# Nanobody mutations against a Piscirickettsiaceae ferritin/DPS protein

The target is a ferritin/DPS domain-containing protein from Piscirickettsiaceae.

Target sequence: MSVINQLKTIQADAHAYYLQLHQIHWLVQGTRFKAMHEMTEGYYERMSELYDDAAERLLQKGALPLLNLDELKAASTLPALTETRFDEKAVLAYVESMLAHWIKAFKALAEAAEAEDDRVTTAIADEQMEVLEKDDWMLKATKGEAVYK

Starting nanobody (VHH), numbered sequentially along the chain: QVQLQESGGGLEQAGDSLRLSCAASGLTSYSKRFGWFRQAPGKEREFVAYIRVSDGRTYYTNSVKGRFTISRDNAKNTVYLQMNSLKPEDTAVYYCARLPAFGFRSDEDYYKYWGQGTQVTVSS

Predicted starting complex, target first:
Amino acid sequence: MSVINQLKTIQADAHAYYLQLHQIHWLVQGTRFKAMHEMTEGYYERMSELYDDAAERLLQKGALPLLNLDELKAASTLPALTETRFDEKAVLAYVESMLAHWIKAFKALAEAAEAEDDRVTTAIADEQMEVLEKDDWMLKATKGEAVYK
Amino acid sequence: QVQLQESGGGLEQAGDSLRLSCAASGLTSYSKRFGWFRQAPGKEREFVAYIRVSDGRTYYTNSVKGRFTISRDNAKNTVYLQMNSLKPEDTAVYYCARLPAFGFRSDEDYYKYWGQGTQVTVSS
């Protein structure tokens, strides 16, 4: 898949995650409410940044970004989030799945960018993978999972 | 390699204004996000302000909203913090730093390429 098409998918999925993280943010319940409420807010703010960055990178490469809800929905790979109640376990599982999704997406983007000799997109993808690996480590530590051995 | 250098700190009286500068070198076309942090004596370093320089989007910690303004001069590769209506509680070492793509804007652990800091002292 081309760098351009992967950036469009990233733009669309960032938009979809932004919406789904708001749904979780509104509907989380339990003794860990405040922590999960704040965590989801931090992540949806990051999805807003990614959404804009993907679109601006497309423009820098001479391509139009996705411009409307029909295009965004059509390009997104995310299934609908149908749940209306979330506890801490559900929130942490969702975030884990999202981090795995983004690690895979940015690895693929880096490979495609390298193949196209797109050094700027390669650097963007590599930098984002560093951030995501930090997120993954922090999430595993939060869940009490082993982070070494 | 990105390098950041703060300047403009000094001694001010409460109610005065001061403008901090953060000169950046080694930037690439994707170095878009910068923040100011401060550390008062005996306290943890805390987030103050953030800018995304491509579109001017900004965020501020609550204690500085309406008094501080973060801005950028693209021609000079410099980020500014305009501090108005200074209070003694603003006394701190002020640091600028670069946030990599998609990091958490108010979490210092996600910032890289820190400056050495500039002292701001506000007397009553």
């Amino acid at each position: 898949m081309s760098v351009i098409n992967q950036l469009k998918t990233i733009q669309a999925d960032a938009h979809a995650y932004y919406l789904q993280l708001h749904q979780i943010h509104w509907l989380v319940q339990g003794t860990r409410f405040k922590a999960m409420h704040e965590m989801t807010e931090g992540y949806y703010e990051r999805m807003s940044e990614l959404y804009d960055d993907a679109a601006e990178r497309l423009l820098q490469k001479g391509a139009l970004p996705l411009l409307n809800l029909d295009e965004l929905k059509a390009a997104s790979t995310l299934p609908a989030l149908t749940e209306t109640r979330f506890d801490e376990k559900a929130v942490l599982a969702y975030v884990e799945s999202m981090l795995a999704h983004w690690i895979k997406a940015f690895k693929a983007l880096a490979e495609a960018a390298e193949a196209e000799d797109d050094r700027v997109t390669t650097a963007i993808a590599d930098e984002q993978m560093e951030v995501l690996e930090k997120d993954d480590w922090m999430l595993k530590a939060t869940k009490g999972e082993a982070v070494y051995k | 390699q990105v390098q950041l250098q703060e300047s403009g700190g000094g001694l001010e009286q409460a109610g005065d204004s001061l403008r901090l500068s953060c000169a950046a070198s080694g930037l690439t076309s994707y170095s878009k996000r910068f923040g100011w942090f401060r550390q008062a004596p005996g306290k943890e370093r805390e987030f103050v302000a953030y800018i995304r320089v491509s579109d001017g989007r900004t965020y501020y910690t609550n204690s500085v909203k309406g008094r501080f303004t973060i801005s950028r001069d693209n021609a000079k590769n410099t980020v500014y913090l305009q501090m108005n209506s200074l209070k003694p509680e603003d006394t701190a070492v002020y640091y600028c730093a670069r946030l990599p793509a998609f990091g958490f804007r108010s979490d210092e652990d996600y910032y890289k390429y820190w400056g050495q800091g500039t002292q701001v002292t506000v007397s009553s």

All structures and effects reported here come from computed models of the interface, not from measurements.

## Tyr50Lys

Tyr50Lys, in the binder's CDR2, lowers predicted affinity relative to the starting design. The original tyrosine forms a hydrogen bond with target Glu49. Lysine could in principle pair with that carboxylate, but the candidate cannot be placed reliably on the target. A complementary charge is apparently no substitute for the rigid ring and its hydroxyl, and the starting design remains the current lead.

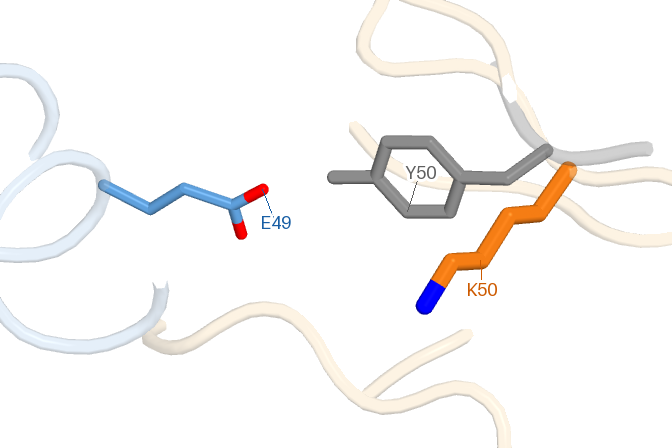
Binder Tyr50Lys beside target Glu49, with the old side chain in gray, the new one in orange and the target residue in blue. Throughout, dashed lines are the polar contacts of just the one model drawn; only those that persist from model to model count as bonds in the text.

## Tyr59Glu and Gly103Pro

The pairing of Tyr59Glu in CDR2 with Gly103Pro in CDR3 is disfavored by the calculation and is dropped. In the current lead, Tyr59 has no consistent target contact, while Gly103 grazes target Arg46 and Val131. The candidate's binding mode is uncertain. Proline may restrict the loop backbone, or glutamate may be unwelcome near an acidic target surface, but the two effects cannot be separated.

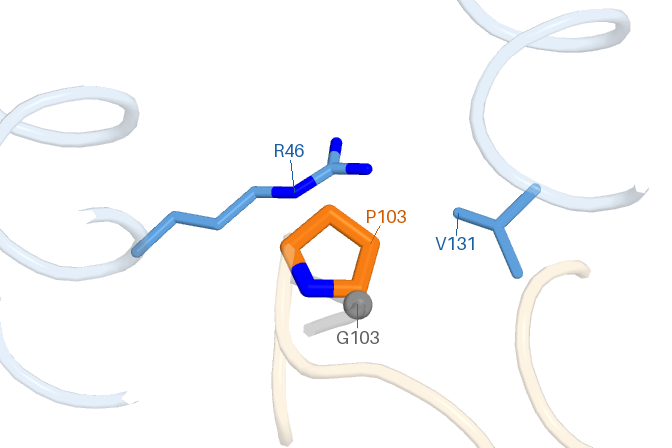
Binder Gly103Pro with target Arg46 and Val131.

## Tyr30Ser and Arg33Ser

Together, the CDR1 mutations Tyr30Ser and Arg33Ser are predicted to diminish binding. Binder Tyr30 rests against target Ile124, and binder Arg33 forms salt bridges with target Glu49 and Asp53. No dependable model of the new complex emerges. A short, neutral serine cannot reproduce those salt bridges, which is a plausible cause, although neither mutation is tested alone. The current lead is unchanged.

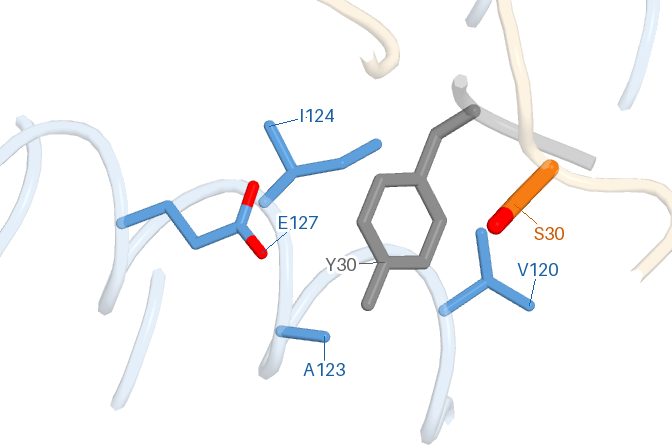
Binder Tyr30Ser with target Val120, Ala123, Ile124 and Glu127.

## Tyr30Ser and Gly103Ala

With Tyr30Ser and Gly103Ala, predicted affinity is much higher. Binder Ser30 still contacts target Ile124, and Ala103, like the glycine before it, only brushes target Arg46 and Val131. Further along CDR3, Asp109 gains a backbone hydrogen bond to target Lys134.

These modest contact changes do not fully explain so large a gain. Alanine allows fewer backbone conformations than glycine and may steady CDR3, and the aromatic ring at binder position 30 appears dispensable. The credit belongs to the pair, and both mutations enter the current lead.

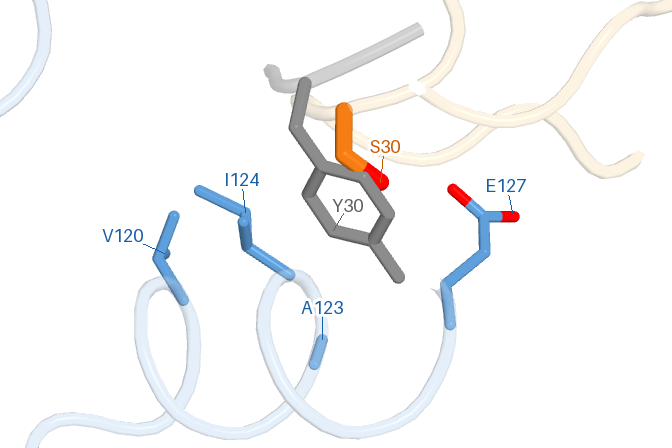
Target Val120, Ala123, Ile124 and Glu127 around binder Tyr30Ser.

## Tyr50Val

The calculation disfavors Tyr50Val, so the tyrosine stays. Valine has no hydroxyl to bond with target Glu49 and makes no persistent contact. Elsewhere, binder Arg57 gains a salt bridge to target Asp52, and binder Phe102 meets target Glu49. However, binder Asp55 approaches the like charge of target Glu56, and binder Lys32 loses the salt bridge it makes with target Asp53 in the current lead. The costs of this rearrangement seem to outweigh the new contacts.

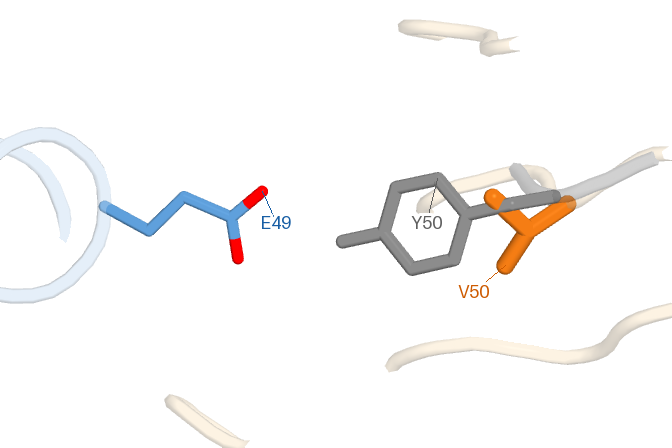
Binder Tyr50Val next to target Glu49.

## Arg33Lys and Asp55Lys

Predicted affinity is lower for the candidate carrying Arg33Lys and Asp55Lys. Locally, the chemistry looks suitable. Binder Lys33 keeps the salt bridges to target Glu49 and Asp53, and Lys55 in CDR2 replaces a repulsion from target Asp52 with salt bridges to Asp52 and Glu56. The bridge from binder Lys32 to target Asp53 disappears, however, which may contribute to the decline. Neither mutation is retained.

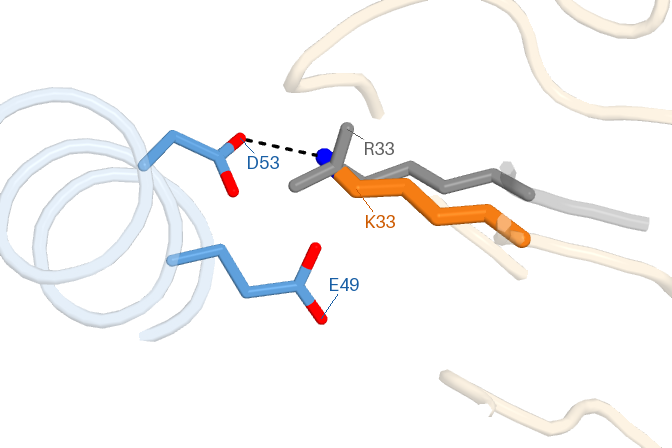
Binder Arg33Lys with target Glu49 and Asp53.

## Phe104Ile

Phe104Ile, in CDR3, is predicted to diminish binding sharply and is discarded. The phenylalanine lies against Gly42, Tyr43 and Arg46 on a target helix, whereas the isoleucine candidate has no well-defined placement. Because glycine lacks a side chain, target Gly42 probably leaves a shallow patch that a flat ring covers better than a branched aliphatic group. Hydrophobicity alone does not seem sufficient here.

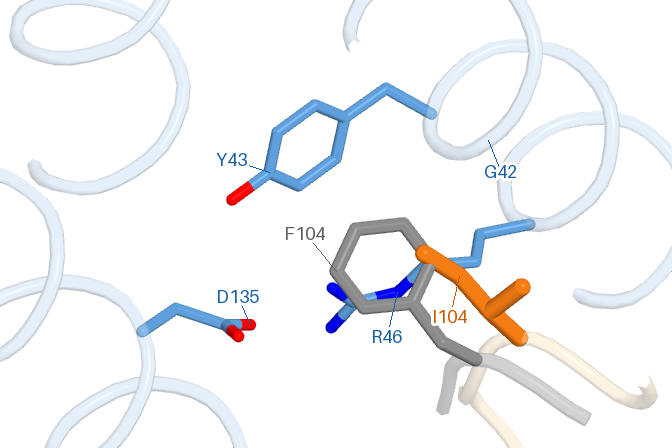
Binder Phe104Ile among target Gly42, Tyr43, Arg46 and Asp135.

## Arg33Gly

Arg33Gly is strongly disfavored by the calculation. It removes the binder side chain that bridges target Glu49 and Asp53, and the complex can no longer be modelled with confidence. This single mutation suggests that the positive charge is an important anchor, although added backbone flexibility could also play a part. The current lead keeps Arg33.

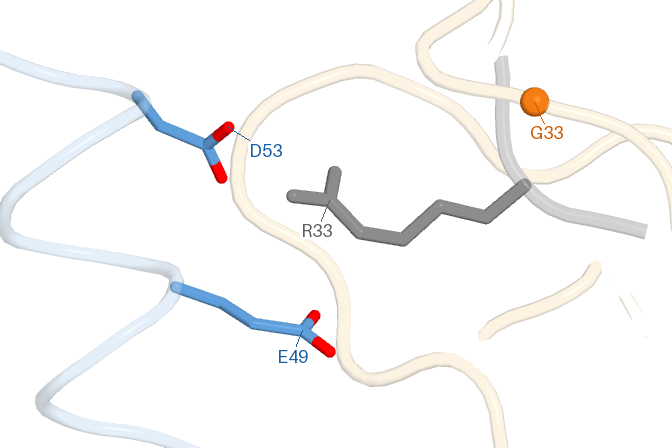
Binder Arg33Gly opposite target Glu49 and Asp53.

## Arg52Ser and Arg57Pro

Combining Arg52Ser and Arg57Pro in CDR2 lowers predicted affinity. Binder position 52 trades a salt bridge with target Asp52 for a hydrogen bond to Glu49, and position 57 loses its faint contact with target Ser48 and Glu49. Binder Tyr50 gains packing against target Glu49, but binder Lys32 parts from target Asp53. Removing positive charges beside this acidic helix is a likely penalty, and the pair is set aside.

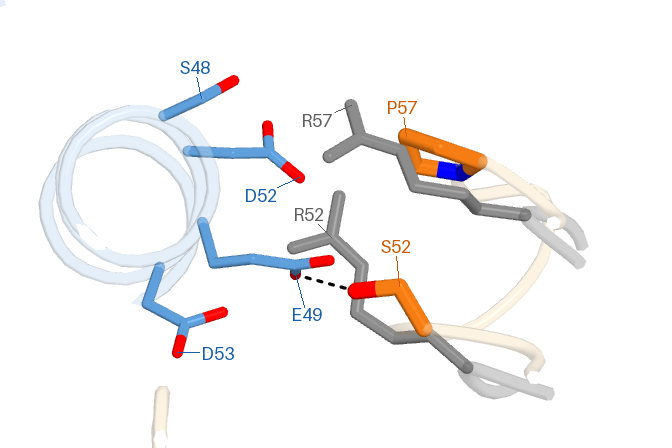
Binder Arg52Ser and Arg57Pro with target Ser48, Glu49, Asp52 and Asp53.

## Arg33Lys

On its own, Arg33Lys is predicted to diminish binding. Lysine again reaches target Glu49 and Asp53, and binder Lys32 again loses its bridge to Asp53, so that loss does not require Asp55Lys. The penalty is milder than with glycine, consistent with charge supplying part of what this position needs. Arginine's broad guanidinium group may organize the neighboring salt bridges better, and it remains in the current lead.

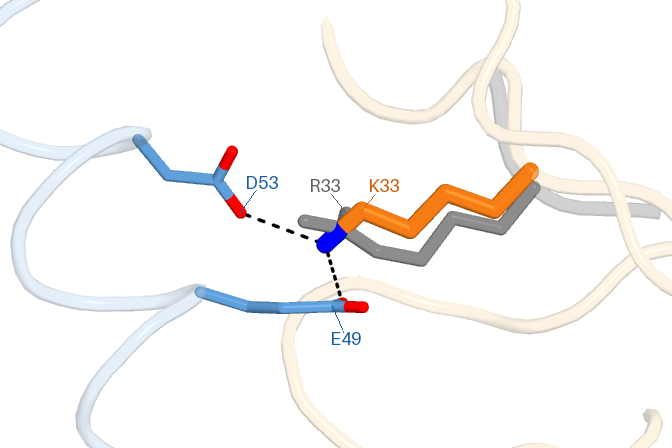
Target Glu49 and Asp53 beside binder Arg33Lys.

## Ala101Gly

Ala101Gly, in CDR3, is predicted to boost binding and joins the current lead. The alanine makes only glancing contact with target Asp53, Glu127, Gln128 and Val131, whereas glycine forms a backbone hydrogen bond to Glu127. Binder Arg57 also gains a salt bridge to target Glu49. Removing the methyl group probably lets the backbone approach or turn toward the target helix.

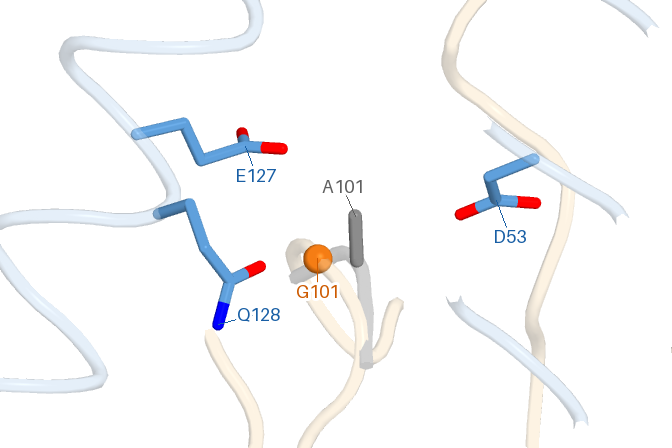
Binder Ala101Gly with target Asp53, Glu127 and Gln128.

## Asp55Asn and Pro100Leu

The candidate with Asp55Asn and Pro100Leu is favored by the calculation and becomes the current lead. Asparagine removes the negative charge near target Asp52 and contacts it only lightly. In CDR3, leucine keeps proline's contacts with target Glu127 and Val131 and extends to Glu130.

Binder Phe102 gains packing against target Glu49 and Ile124 while leaving target Phe106, and binder Asp109 meets target Met138. Binder Tyr50 loses its hydrogen bond to target Glu49, so that bond alone may not explain the earlier preference for tyrosine. Reduced repulsion and broader packing are both plausible benefits, but their shares are unknown.

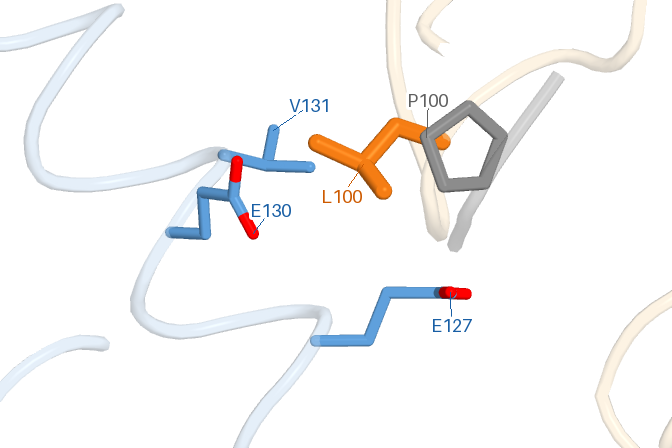
Binder Pro100Leu against target Glu127, Glu130 and Val131.

## Leu100Pro and Gly101Asn

Predicted affinity with Leu100Pro and Gly101Asn is far lower, and the current lead stands. Proline gives up the contact with target Glu130, and the backbone hydrogen bond of binder residue 101 moves from target Glu127 to Gln128. Binder Phe102 shifts its packing from target Glu49 and Asp53 to Arg46 and Met47, while binder Lys32 loses its bridge to Asp53. Earlier leads tolerate Pro100, which hints that a side chain at position 101 displaces the loop, although this candidate does not isolate that effect.

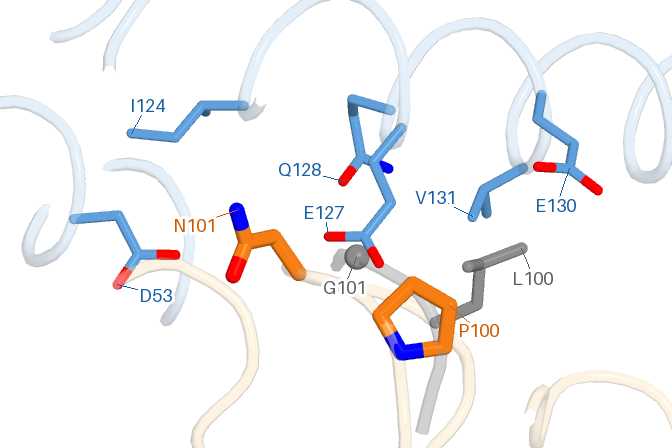
Binder Leu100Pro and Gly101Asn with target Asp53, Ile124, Glu127, Gln128, Glu130 and Val131.

## Leu100Ser and Gly101Asp

Leu100Ser with Gly101Asp is heavily disfavored by the calculation. Serine contacts target Glu127 but not Glu130 or Val131. Aspartate places a negative charge near target Asp53 and Glu127, and its backbone bonds to Gln128 instead of Glu127. Binder Phe102 moves from target Glu49, Asp53 and Ile124 toward Arg46, Met47 and Leu132. Lost packing, repulsion and a shifted loop may all contribute, and neither mutation is kept.

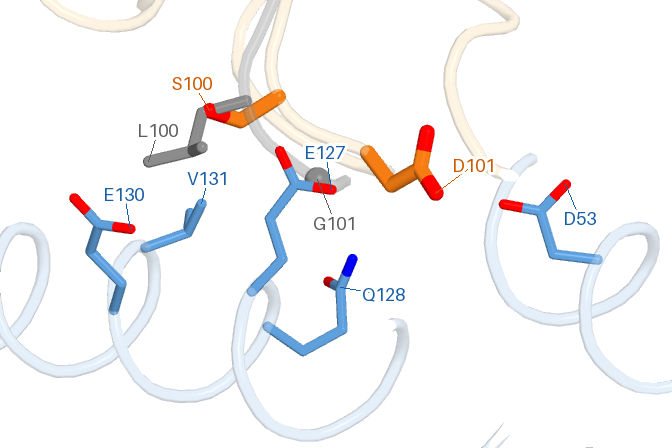
Binder Leu100Ser and Gly101Asp with target Asp53, Glu127, Gln128, Glu130 and Val131.

## Asp109Leu

Asp109Leu, in CDR3, leaves predicted affinity essentially unchanged. Contact with target Met138 is lost, but the backbone hydrogen bond to target Lys134 persists. An interaction made through the main chain would explain why such different side chains perform alike. The current lead retains Asp109.

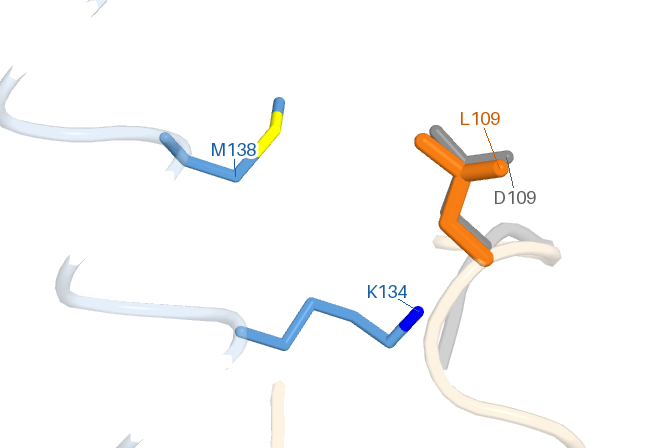
Binder Asp109Leu near target Lys134 and Met138.

## The final design: Tyr30Ser, Asp55Asn, Pro100Leu, Ala101Gly and Gly103Ala

The best design carries these five mutations. Its predicted affinity is much higher than that of the starting nanobody, and its interface is modelled with confidence.

Final sequence: QVQLQESGGGLEQAGDSLRLSCAASGLTSSSKRFGWFRQAPGKEREFVAYIRVSNGRTYYTNSVKGRFTISRDNAKNTVYLQMNSLKPEDTAVYYCARLLGFAFRSDEDYYKYWGQGTQVTVSS

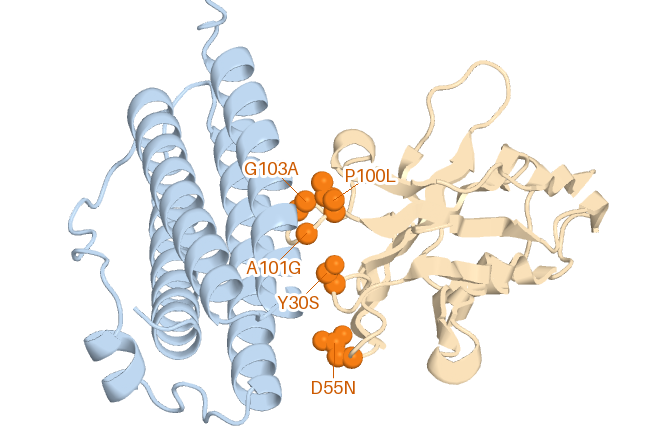
The final complex, with the target in pale blue, the binder in pale orange and the side chains that differ from the start as orange spheres.

## What the predictions favor against this target

The site is helical and rich in acidic residues, and the predictions favor a binder that meets them with well-placed positive charges. Binder Lys32, Arg33, Arg52 and Arg57 together engage target Glu49, Asp52, Asp53 and Glu56. Binder Arg98, Arg105 and Lys112 pair with target Glu127, Glu45 and Glu130, respectively, although no candidate tests them. The clearest preference is for arginine at position 33, and several disfavored candidates share the loss of the neighboring Lys32 bridge. Tyrosine is preferred to lysine or valine at position 50, and neutral asparagine at 55 is part of a favored pair.

The binder's CDR3 supplies most of the packing. The favored arrangement has a large hydrophobic leucine at position 100, glycine at 101 with its backbone bonded to target Glu127, a small alanine at 103 and an aromatic ring at 104. Binder Phe102, never varied, spans the helices bearing target Leu50 and Ile124. Binder Tyr110, also untested, lies against target Val131 and Lys134 and forms a hydrogen bond with Asp135. Binder positions 30 and 109 appear more permissive.

The calculations argue against replacing binder Arg33 or Tyr50, exchanging the Phe104 ring for a branched side chain, or removing Arg52 and Arg57 together. They also disfavor a smaller residue at 100 combined with asparagine or aspartate at 101. Extra salt bridges do not by themselves ensure higher predicted affinity: the favored designs preserve the existing charge network while fitting CDR3 closely to the target helices.